Reshaping a nanobody against a Flavobacterium response regulator

A phenylalanine on one of the target's helices sits at the heart of this binding site, with a tyrosine and a leucine along the helix and aspartates in the loops nearby. The target is a response regulator from Flavobacterium, possibly a single domain of it, and the binder is a nanobody (VHH).

Target sequence: MKQLDTILLIDDDFATNYLHKKIISKSGIDTPIEVANDGEEGINKLLSLNKSINNENATILVFLDLNMPVMDGWGFLKQFAIIRSTVLCNVDLYVLSSSINPDDKARATSNSLVIDYYPKPLSIATLKNIRSNYL

Starting nanobody: QVKLEESGGGLVQAGGSLRLSCAASGRTSSILDVGWFRQTPGKERELVAAIRIRDGRTHYADSVKGRFTISRDNAKSTVYLQMNSLKPEDTAVYYCAAQVRGESDLYWGPGTQVTVSS

The two are predicted to dock like this:
């Protein structure tokens, strides 16, 4: 199984980020958490984490919100697709959304970089299931 | 790099009001959000209210909706929490915290005690 090194939350919403940090902790996950508040900051943090971890066996677990200022989640996915070949670490990416637009789910799940799509907020059960994929 | 200091706590009778202030200094132009949290002994900190500095968008916990109002004065780099119709269960240490652009951890103030007597 893959090694979980870091969780990266890419979301501009203060209350959501705090809630997710709390829920991750309550799920028994002690993995370090990094936060980015838009897609551009998300790309920069992903590249920085990849460089500092420098380990092809390590995984960065990304939770990506779609609606953000500056660069939204779709912009993040486009940029990530461009730079993916330069990233040594494994990147497991989930899209999170409170959107009522079913087209967003279909679009997200058709992207080969996206593992799955979940509604916000993440549940303890979902996090425990995701965590079970790692060492 | 960012420093926060709360003020305005104290003892108040049930039904009364207090106004808390959170003064920020340092790289205040990089602050994206400020939140008020509270904690009673033996319990986790809970988010009470938050405000986005750029556009003033607010969030409130259900337990305080209609009673508490968060506001900002960007010229003074200060965020306020107006607490009305206070109840004994509002008794806690109140902390402000700031989300800074590019940083994963929040900056926290040292906290201010609010005590609501019956």
């Amino acid at each position: 199984m893959k090694q979980l090194d870091t969780i990266l939350l890419i979301d501009d919403d203060f209350a959501t980020n705090y809630l997710h940090k709390k829920i991750i902790s309550k799920s028994g996950i002690d993995t370090p958490i990094e936060v980015a508040n838009d897609g551009e900051e998300g790309i920069n943090k992903l590249l920085s984490l990849n460089k500092s971890i420098n380990n092809e066996n390590a995984t960065i677990l990304v939770f990506l919100d779609l609606n953000m200022p500056v660069m939204d989640g779709w912009g993040f996915l486009k940029q990530f697709a461009i730079i993916r070949s330069t990233v040594l670490c494994n990147v497991d990416l989930y899209v999170l959304s409170s959107s009522i637009n079913p087209d967003d789910k279909a679009r997200a799940t058709s992207n080969s970089l996206v593992i799955d799509y979940y509604p916000k907020p993440l549940s303890i059960a979902t996090l425990k299931n995701i965590r079970s994929n790692y060492l | 790099q960012v420093k926060l200091e709360e003020s305005g706590g104290g003892l108040v009778q049930a039904g009364g009001s207090l106004r808390l202030s959170c003064a920020a200094s340092g790289r205040t132009s990089s602050i994206l959000d400020v939140g008020w949290f509270r904690q009673t002994p033996g319990k986790e900190r809970e988010l009470v209210a938050a405000i986005r500095i750029r556009d003033g968008r607010t969030h409130y916990a259900d337990s305080v909706k209609g009673r508490f109002t968060i506001s900002r004065d960007n010229a003074k780099s200060t965020v306020y929490l107006q607490m009305n119709s206070l109840k004994p269960e509002d008794t806690a240490v109140y902390y402000c915290a700031a989300q800074v652009r590019g940083e994963s951890d929040l900056y926290w103030g040292p906290g201010t005690q609010v005590t609501v007597s019956s």

Every structure and binding outcome here is computed from modeled complexes, and none is measured. Numbering runs sequentially along each chain, without an antibody numbering scheme. Each trial makes one or more replacements in the baseline, the best design so far, and is compared with it.

The first trial is L32N, in CDR1, where the binder's leucine rests against target N37. The takeaway for L32N is that predicted binding deteriorates sharply. No reliable pose emerges, so there are no new contacts to read. The leucine may help seat this version of the loop, and it stays.

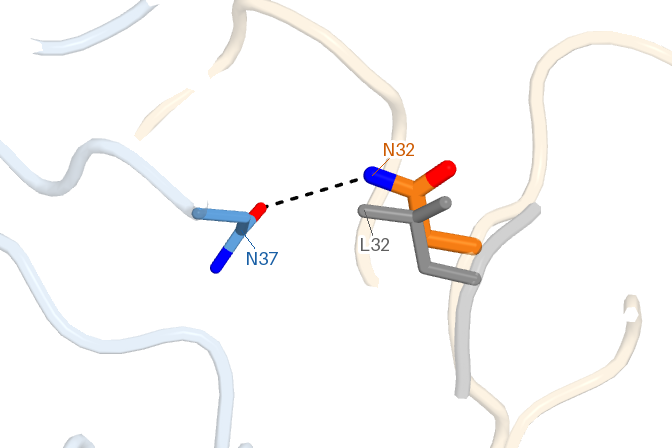
L32N beside target N37, with the old side chain in gray, the new one in orange and target residues in blue. Only one of the repeated predictions is pictured each time, with dashes for its possible hydrogen bonds; some don't hold up in repeat predictions, and the text doesn't count them.

Next comes A97W, in CDR3, where the alanine only grazes target F14. According to the structural model, A97W decreases binding. The tryptophan does lie against F14, but the nanobody shifts. Binder R54 gains contacts with target D12 and P69, while binder E44, R45 and A50 lose theirs with target K26, Y18 and F14, respectively. The large ring probably needs more room than exists, and the alanine is kept.

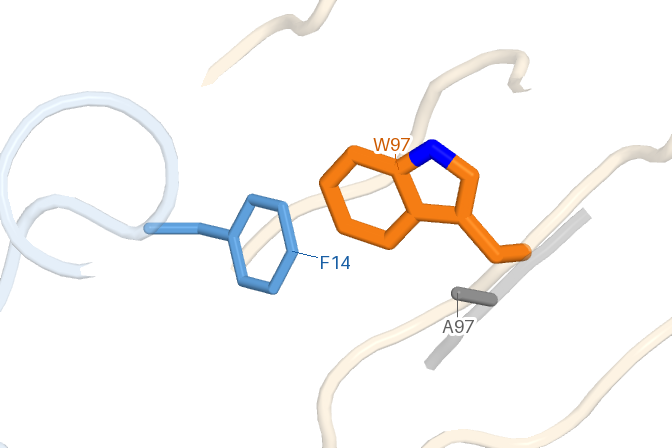
A97W with target F14.

L32Y puts an aromatic ring in place of the leucine that meets target N37. It seems to diminish predicted affinity greatly, and the model cannot place the binder with confidence. Asparagine and tyrosine both fare badly in this background, so size alone is an unlikely explanation.

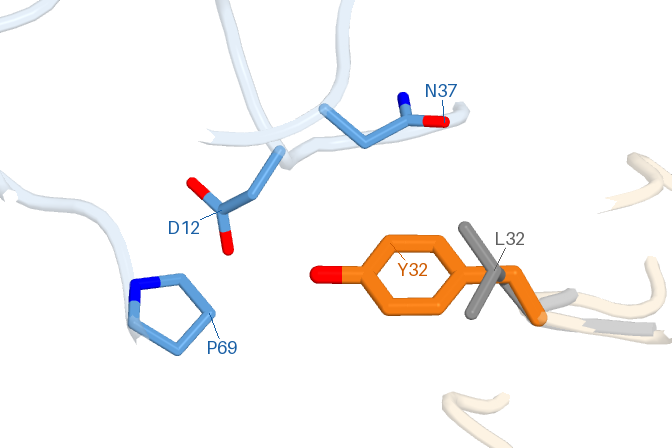
L32Y with target D12, N37 and P69.

E103D+S104W alters neighbors in CDR3. Binder E103 only brushes target E41 and K45, whereas binder S104 hydrogen-bonds with target K21, E34, K45 and the backbone of V35. For this pair, predicted binding worsens greatly, with no dependable pose. Tryptophan could hardly reproduce the serine's compact polar network, though this trial cannot divide the blame between the replacements.

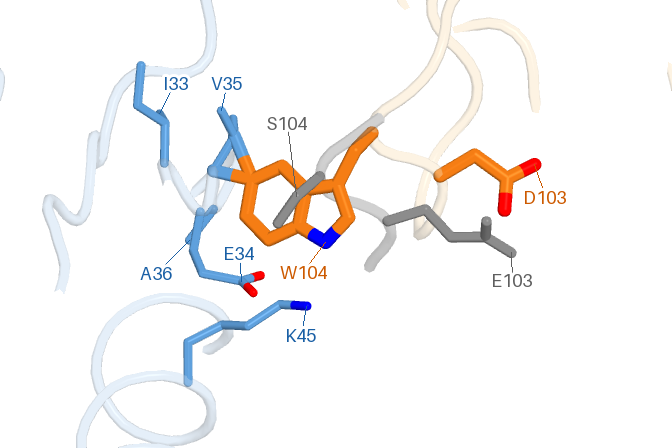
S104W and E103D with target I33, E34, V35, A36 and K45.

Q99V shortens a CDR3 glutamine that lies against target F14 and N37. The takeaway is a steep fall in predicted binding, and the complex has no clear arrangement. Valine plausibly lacks both the reach to span these residues and the amide that suits an asparagine neighbor. The starting design remains the baseline.

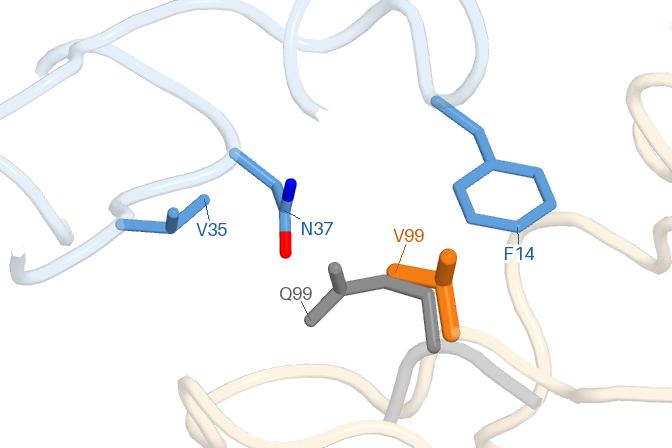
Q99V with target F14, V35 and N37.

D33S replaces a CDR1 aspartate that sits against target F14. According to the model, D33S increases binding. The serine keeps that contact, and binder R57 gains a salt bridge with target D13. Removing a negative charge beside an aromatic ring and near the target's aspartates probably eases the fit. D33S joins the baseline.

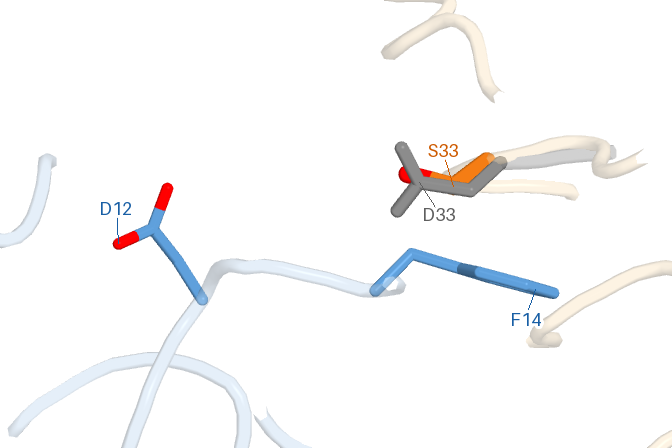
D33S with target D12 and F14.

L32N now returns on the S33 background, again replacing the leucine against target N37. It seems to diminish predicted affinity. This time a pose forms, but the asparagine only skims target D12 and N37, apparently giving up packing without earning a hydrogen bond. The baseline keeps its leucine.

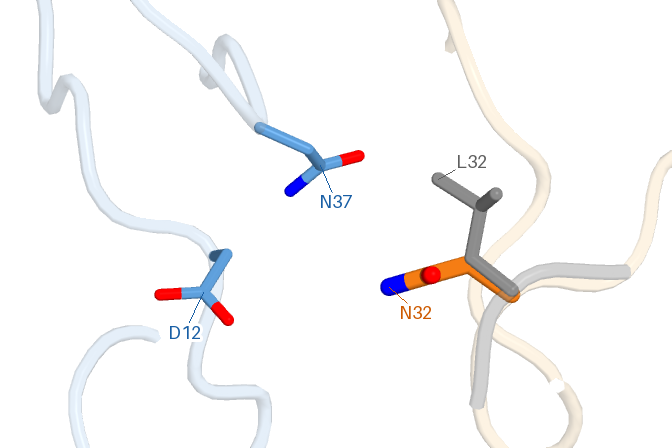
L32N with target D12 and N37.

S104I changes only the serine that hydrogen-bonds with target K21, E34, V35 and K45. Here predicted binding worsens severely, and no trustworthy pose is found. Isoleucine has no hydroxyl and adds nonpolar bulk among charged groups. Together with the earlier tryptophan variant, this suggests that the position prefers something small and polar, and S104 stays.

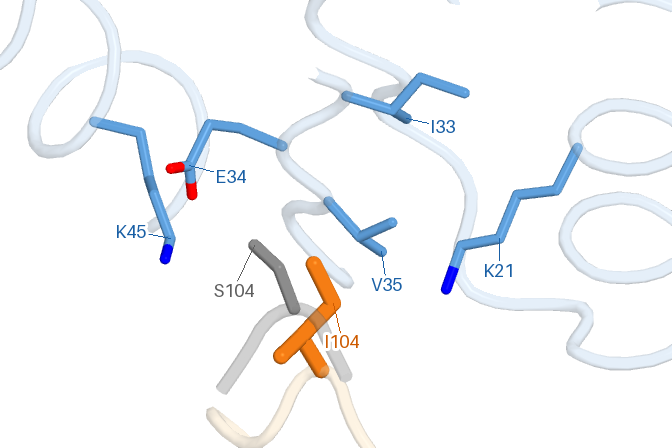
S104I with target K21, I33, E34, V35 and K45.

L32N+G35P combines two CDR1 replacements, at the leucine against target N37 and at a glycine that hardly reaches target F14. The takeaway for this pair is that predicted binding improves. P35 presses against F14, N32 hydrogen-bonds to the backbone of target D12, and binder R54 forms a salt bridge with D12 while binder R52 settles against it. The binder's R45, A50 and R57 lose their contacts with target Y18, F14 and D13, respectively.

Proline may both fill space beside F14 and stiffen the backbone, positioning the asparagine. L32N alone was unfavorable on this same baseline, but G35P is untested alone, so the gain could come from the proline or from the partnership. Both are carried forward.

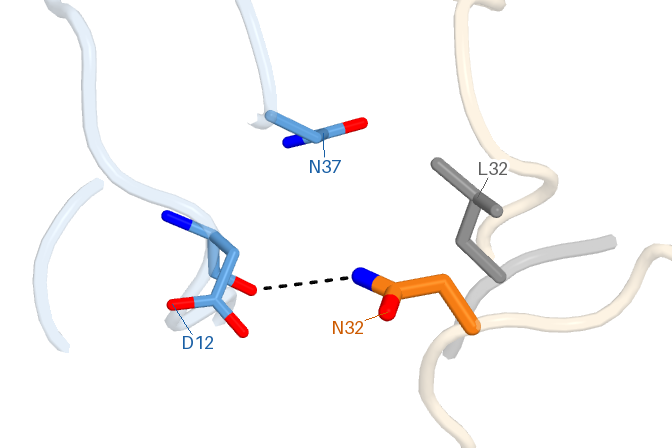
L32N, from the pair L32N+G35P, with target D12 and N37.

S33I enlarges the serine that touches target F14. According to the model, it decreases binding drastically, leaving no convincing pose. A hydrophobic residue might look well matched to phenylalanine, but a branched side chain may simply not fit here. The serine stays.

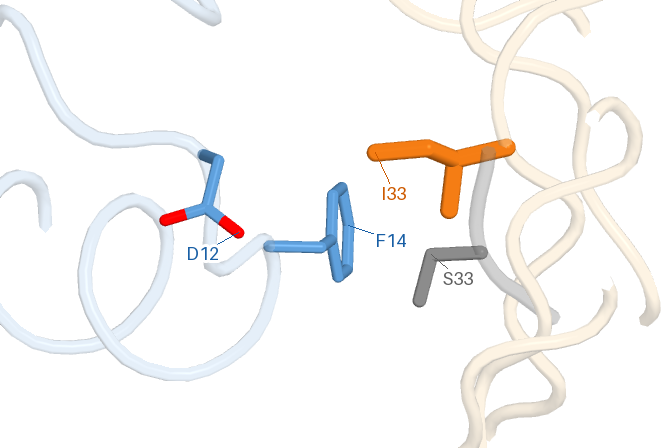
S33I with target D12 and F14.

N32Y replaces the asparagine bonded to the backbone of target D12. It seems to leave predicted affinity about intact. Tyrosine keeps a hydrogen bond to that backbone and also leans on target N37. Binder R57 takes over the D12 salt bridge from R54, while binder S33 and R52 lose packing against target F14 and D12, respectively. Gains and losses appear to cancel, and N32 is retained. Tyrosine was far less welcome here in the starting design, which shows how much the surrounding residues matter.

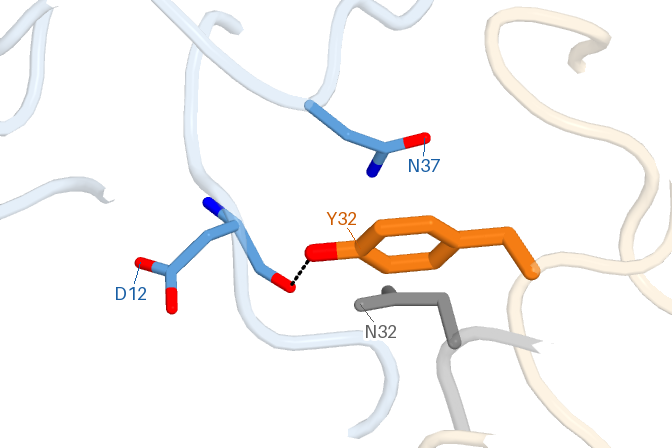
N32Y with target D12 and N37.

S33N+R54N changes the serine against target F14 and a CDR2 arginine that pairs with target D12 and rests on P69. For these replacements, predicted binding worsens greatly. N33 still meets F14, but N54 barely reaches P69, its salt bridge is gone, and binder N32 loses its bond to D12. Losing the arginine's charge and length is a plausible cause, although crowding at position 33 could contribute. Neither replacement is kept.

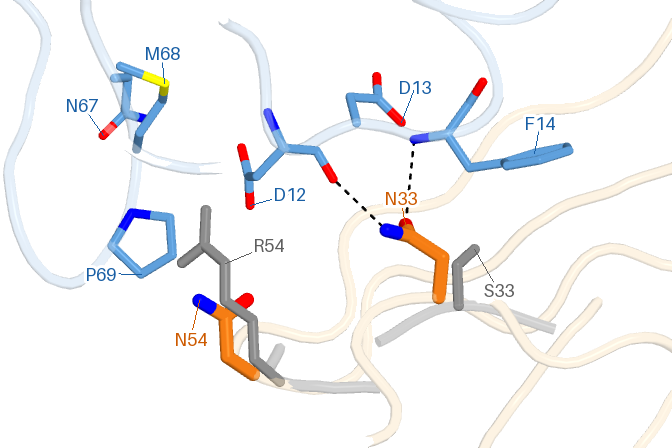
R54N and S33N with target D12, D13, F14, N67, M68 and P69.

H59W enlarges a CDR2 histidine that lies on target A15. The takeaway for H59W is better predicted binding. Tryptophan covers A15 and extends to target L19, although binder S33 and R52 no longer pack against target F14 and D12. The broader ring probably buries more of this nonpolar helix face. H59W enters the baseline.

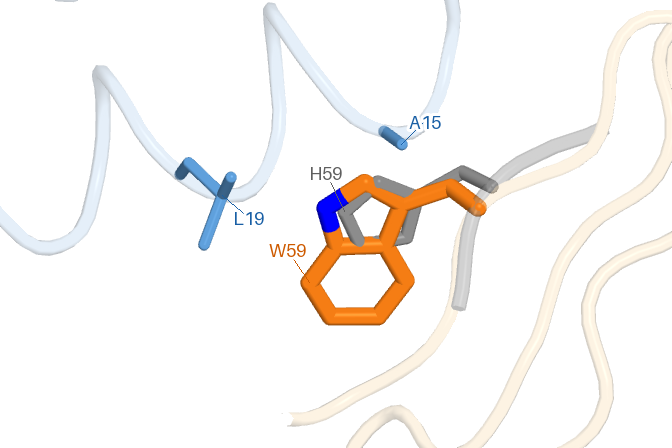
H59W with target A15 and L19.

P35K swaps the proline against target F14 for lysine. According to the model, P35K decreases binding sharply, and the binder has no well-defined placement. A long, charged side chain probably suits this close nonpolar contact poorly, and proline's backbone constraint is lost too. P35 stays.

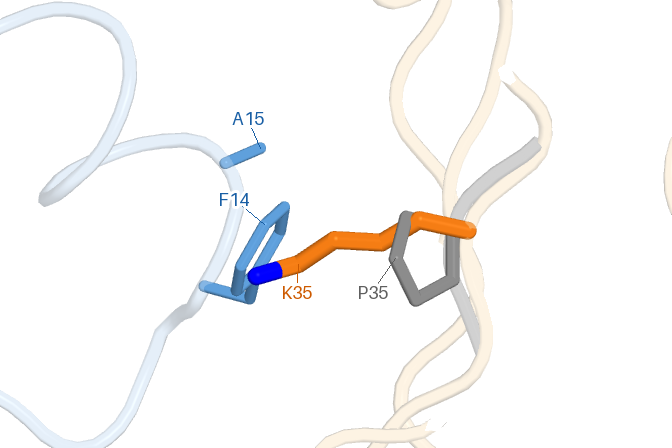
P35K, laid onto the earlier design's pose, with target F14 and A15.

R101Y replaces a CDR3 arginine that began in a salt bridge with target D38 but now only grazes N37, D38 and P69. It seems to leave predicted affinity essentially unchanged. The tyrosine lies against N37 and P69, yet these contacts bring no clear benefit, for reasons the structure does not reveal. The baseline keeps R101.

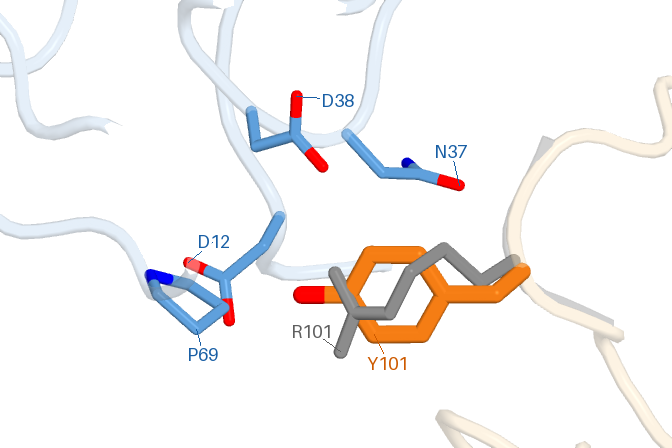
R101Y with target D12, N37, D38 and P69.

R54Y+W59L replaces the arginine that engages target D12 and P69 and the tryptophan over target A15 and L19. With this pair, predicted binding worsens greatly, and no credible pose remains. A positive charge and a broad ring disappear together, so either loss could be responsible. Both replacements are discarded.

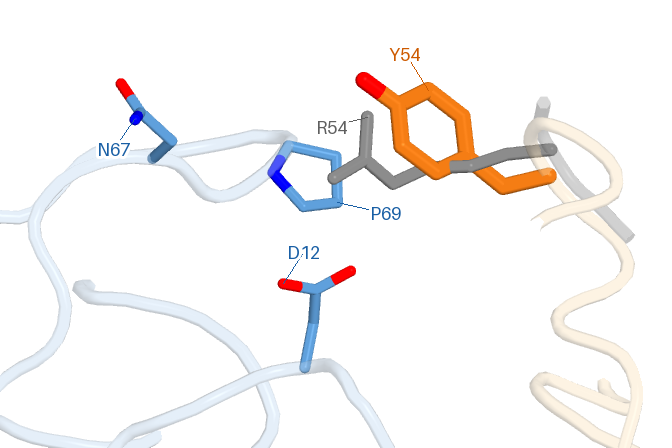
R54Y, from the pair R54Y+W59L, with target D12, N67 and P69.

The best design overall is L32N+D33S+G35P+H59W. It is predicted to bind far better than the starting nanobody, and its interface is modeled with confidence.

Final nanobody: QVKLEESGGGLVQAGGSLRLSCAASGRTSSINSVPWFRQTPGKERELVAAIRIRDGRTWYADSVKGRFTISRDNAKSTVYLQMNSLKPEDTAVYYCAAQVRGESDLYWGPGTQVTVSS

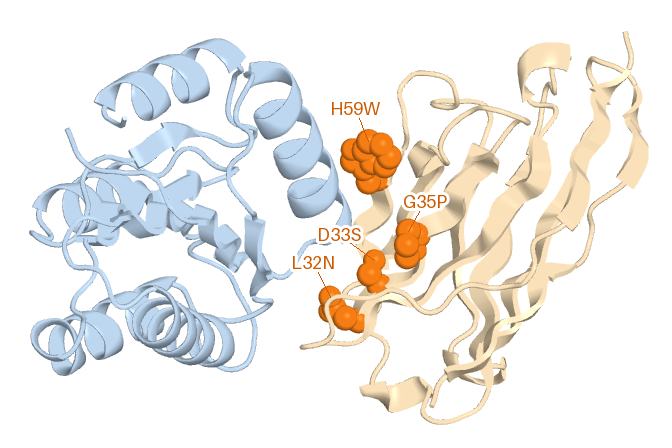
The final complex, with the target in pale blue, the binder in pale orange and the side chains that differ from the start as orange spheres.

The predictions favor a binder that surrounds target F14 with closely fitting side chains, here P35, Q99, L106 and the framework residues F37 and L47. Those framework residues also cover target Y18, and a broad aromatic at binder position 59 suits target A15 and L19. At target D12, the favored arrangement is positive charge from binder R52 and R54, plus a hydrogen bond to the target backbone from asparagine or tyrosine at binder position 32, seen with P35 in place. Binder position 99 does best with a long polar side chain that can also hydrogen-bond to target N37.

The predictions also favor a small, uncharged serine at binder position 33, alanine at 97 and serine at 104, even though none is among the main contacts of the final model. They argue against bulk at those positions, lysine at 35 and valine at 99, and they counsel caution about removing R54, whose replacements were tested only in pairs.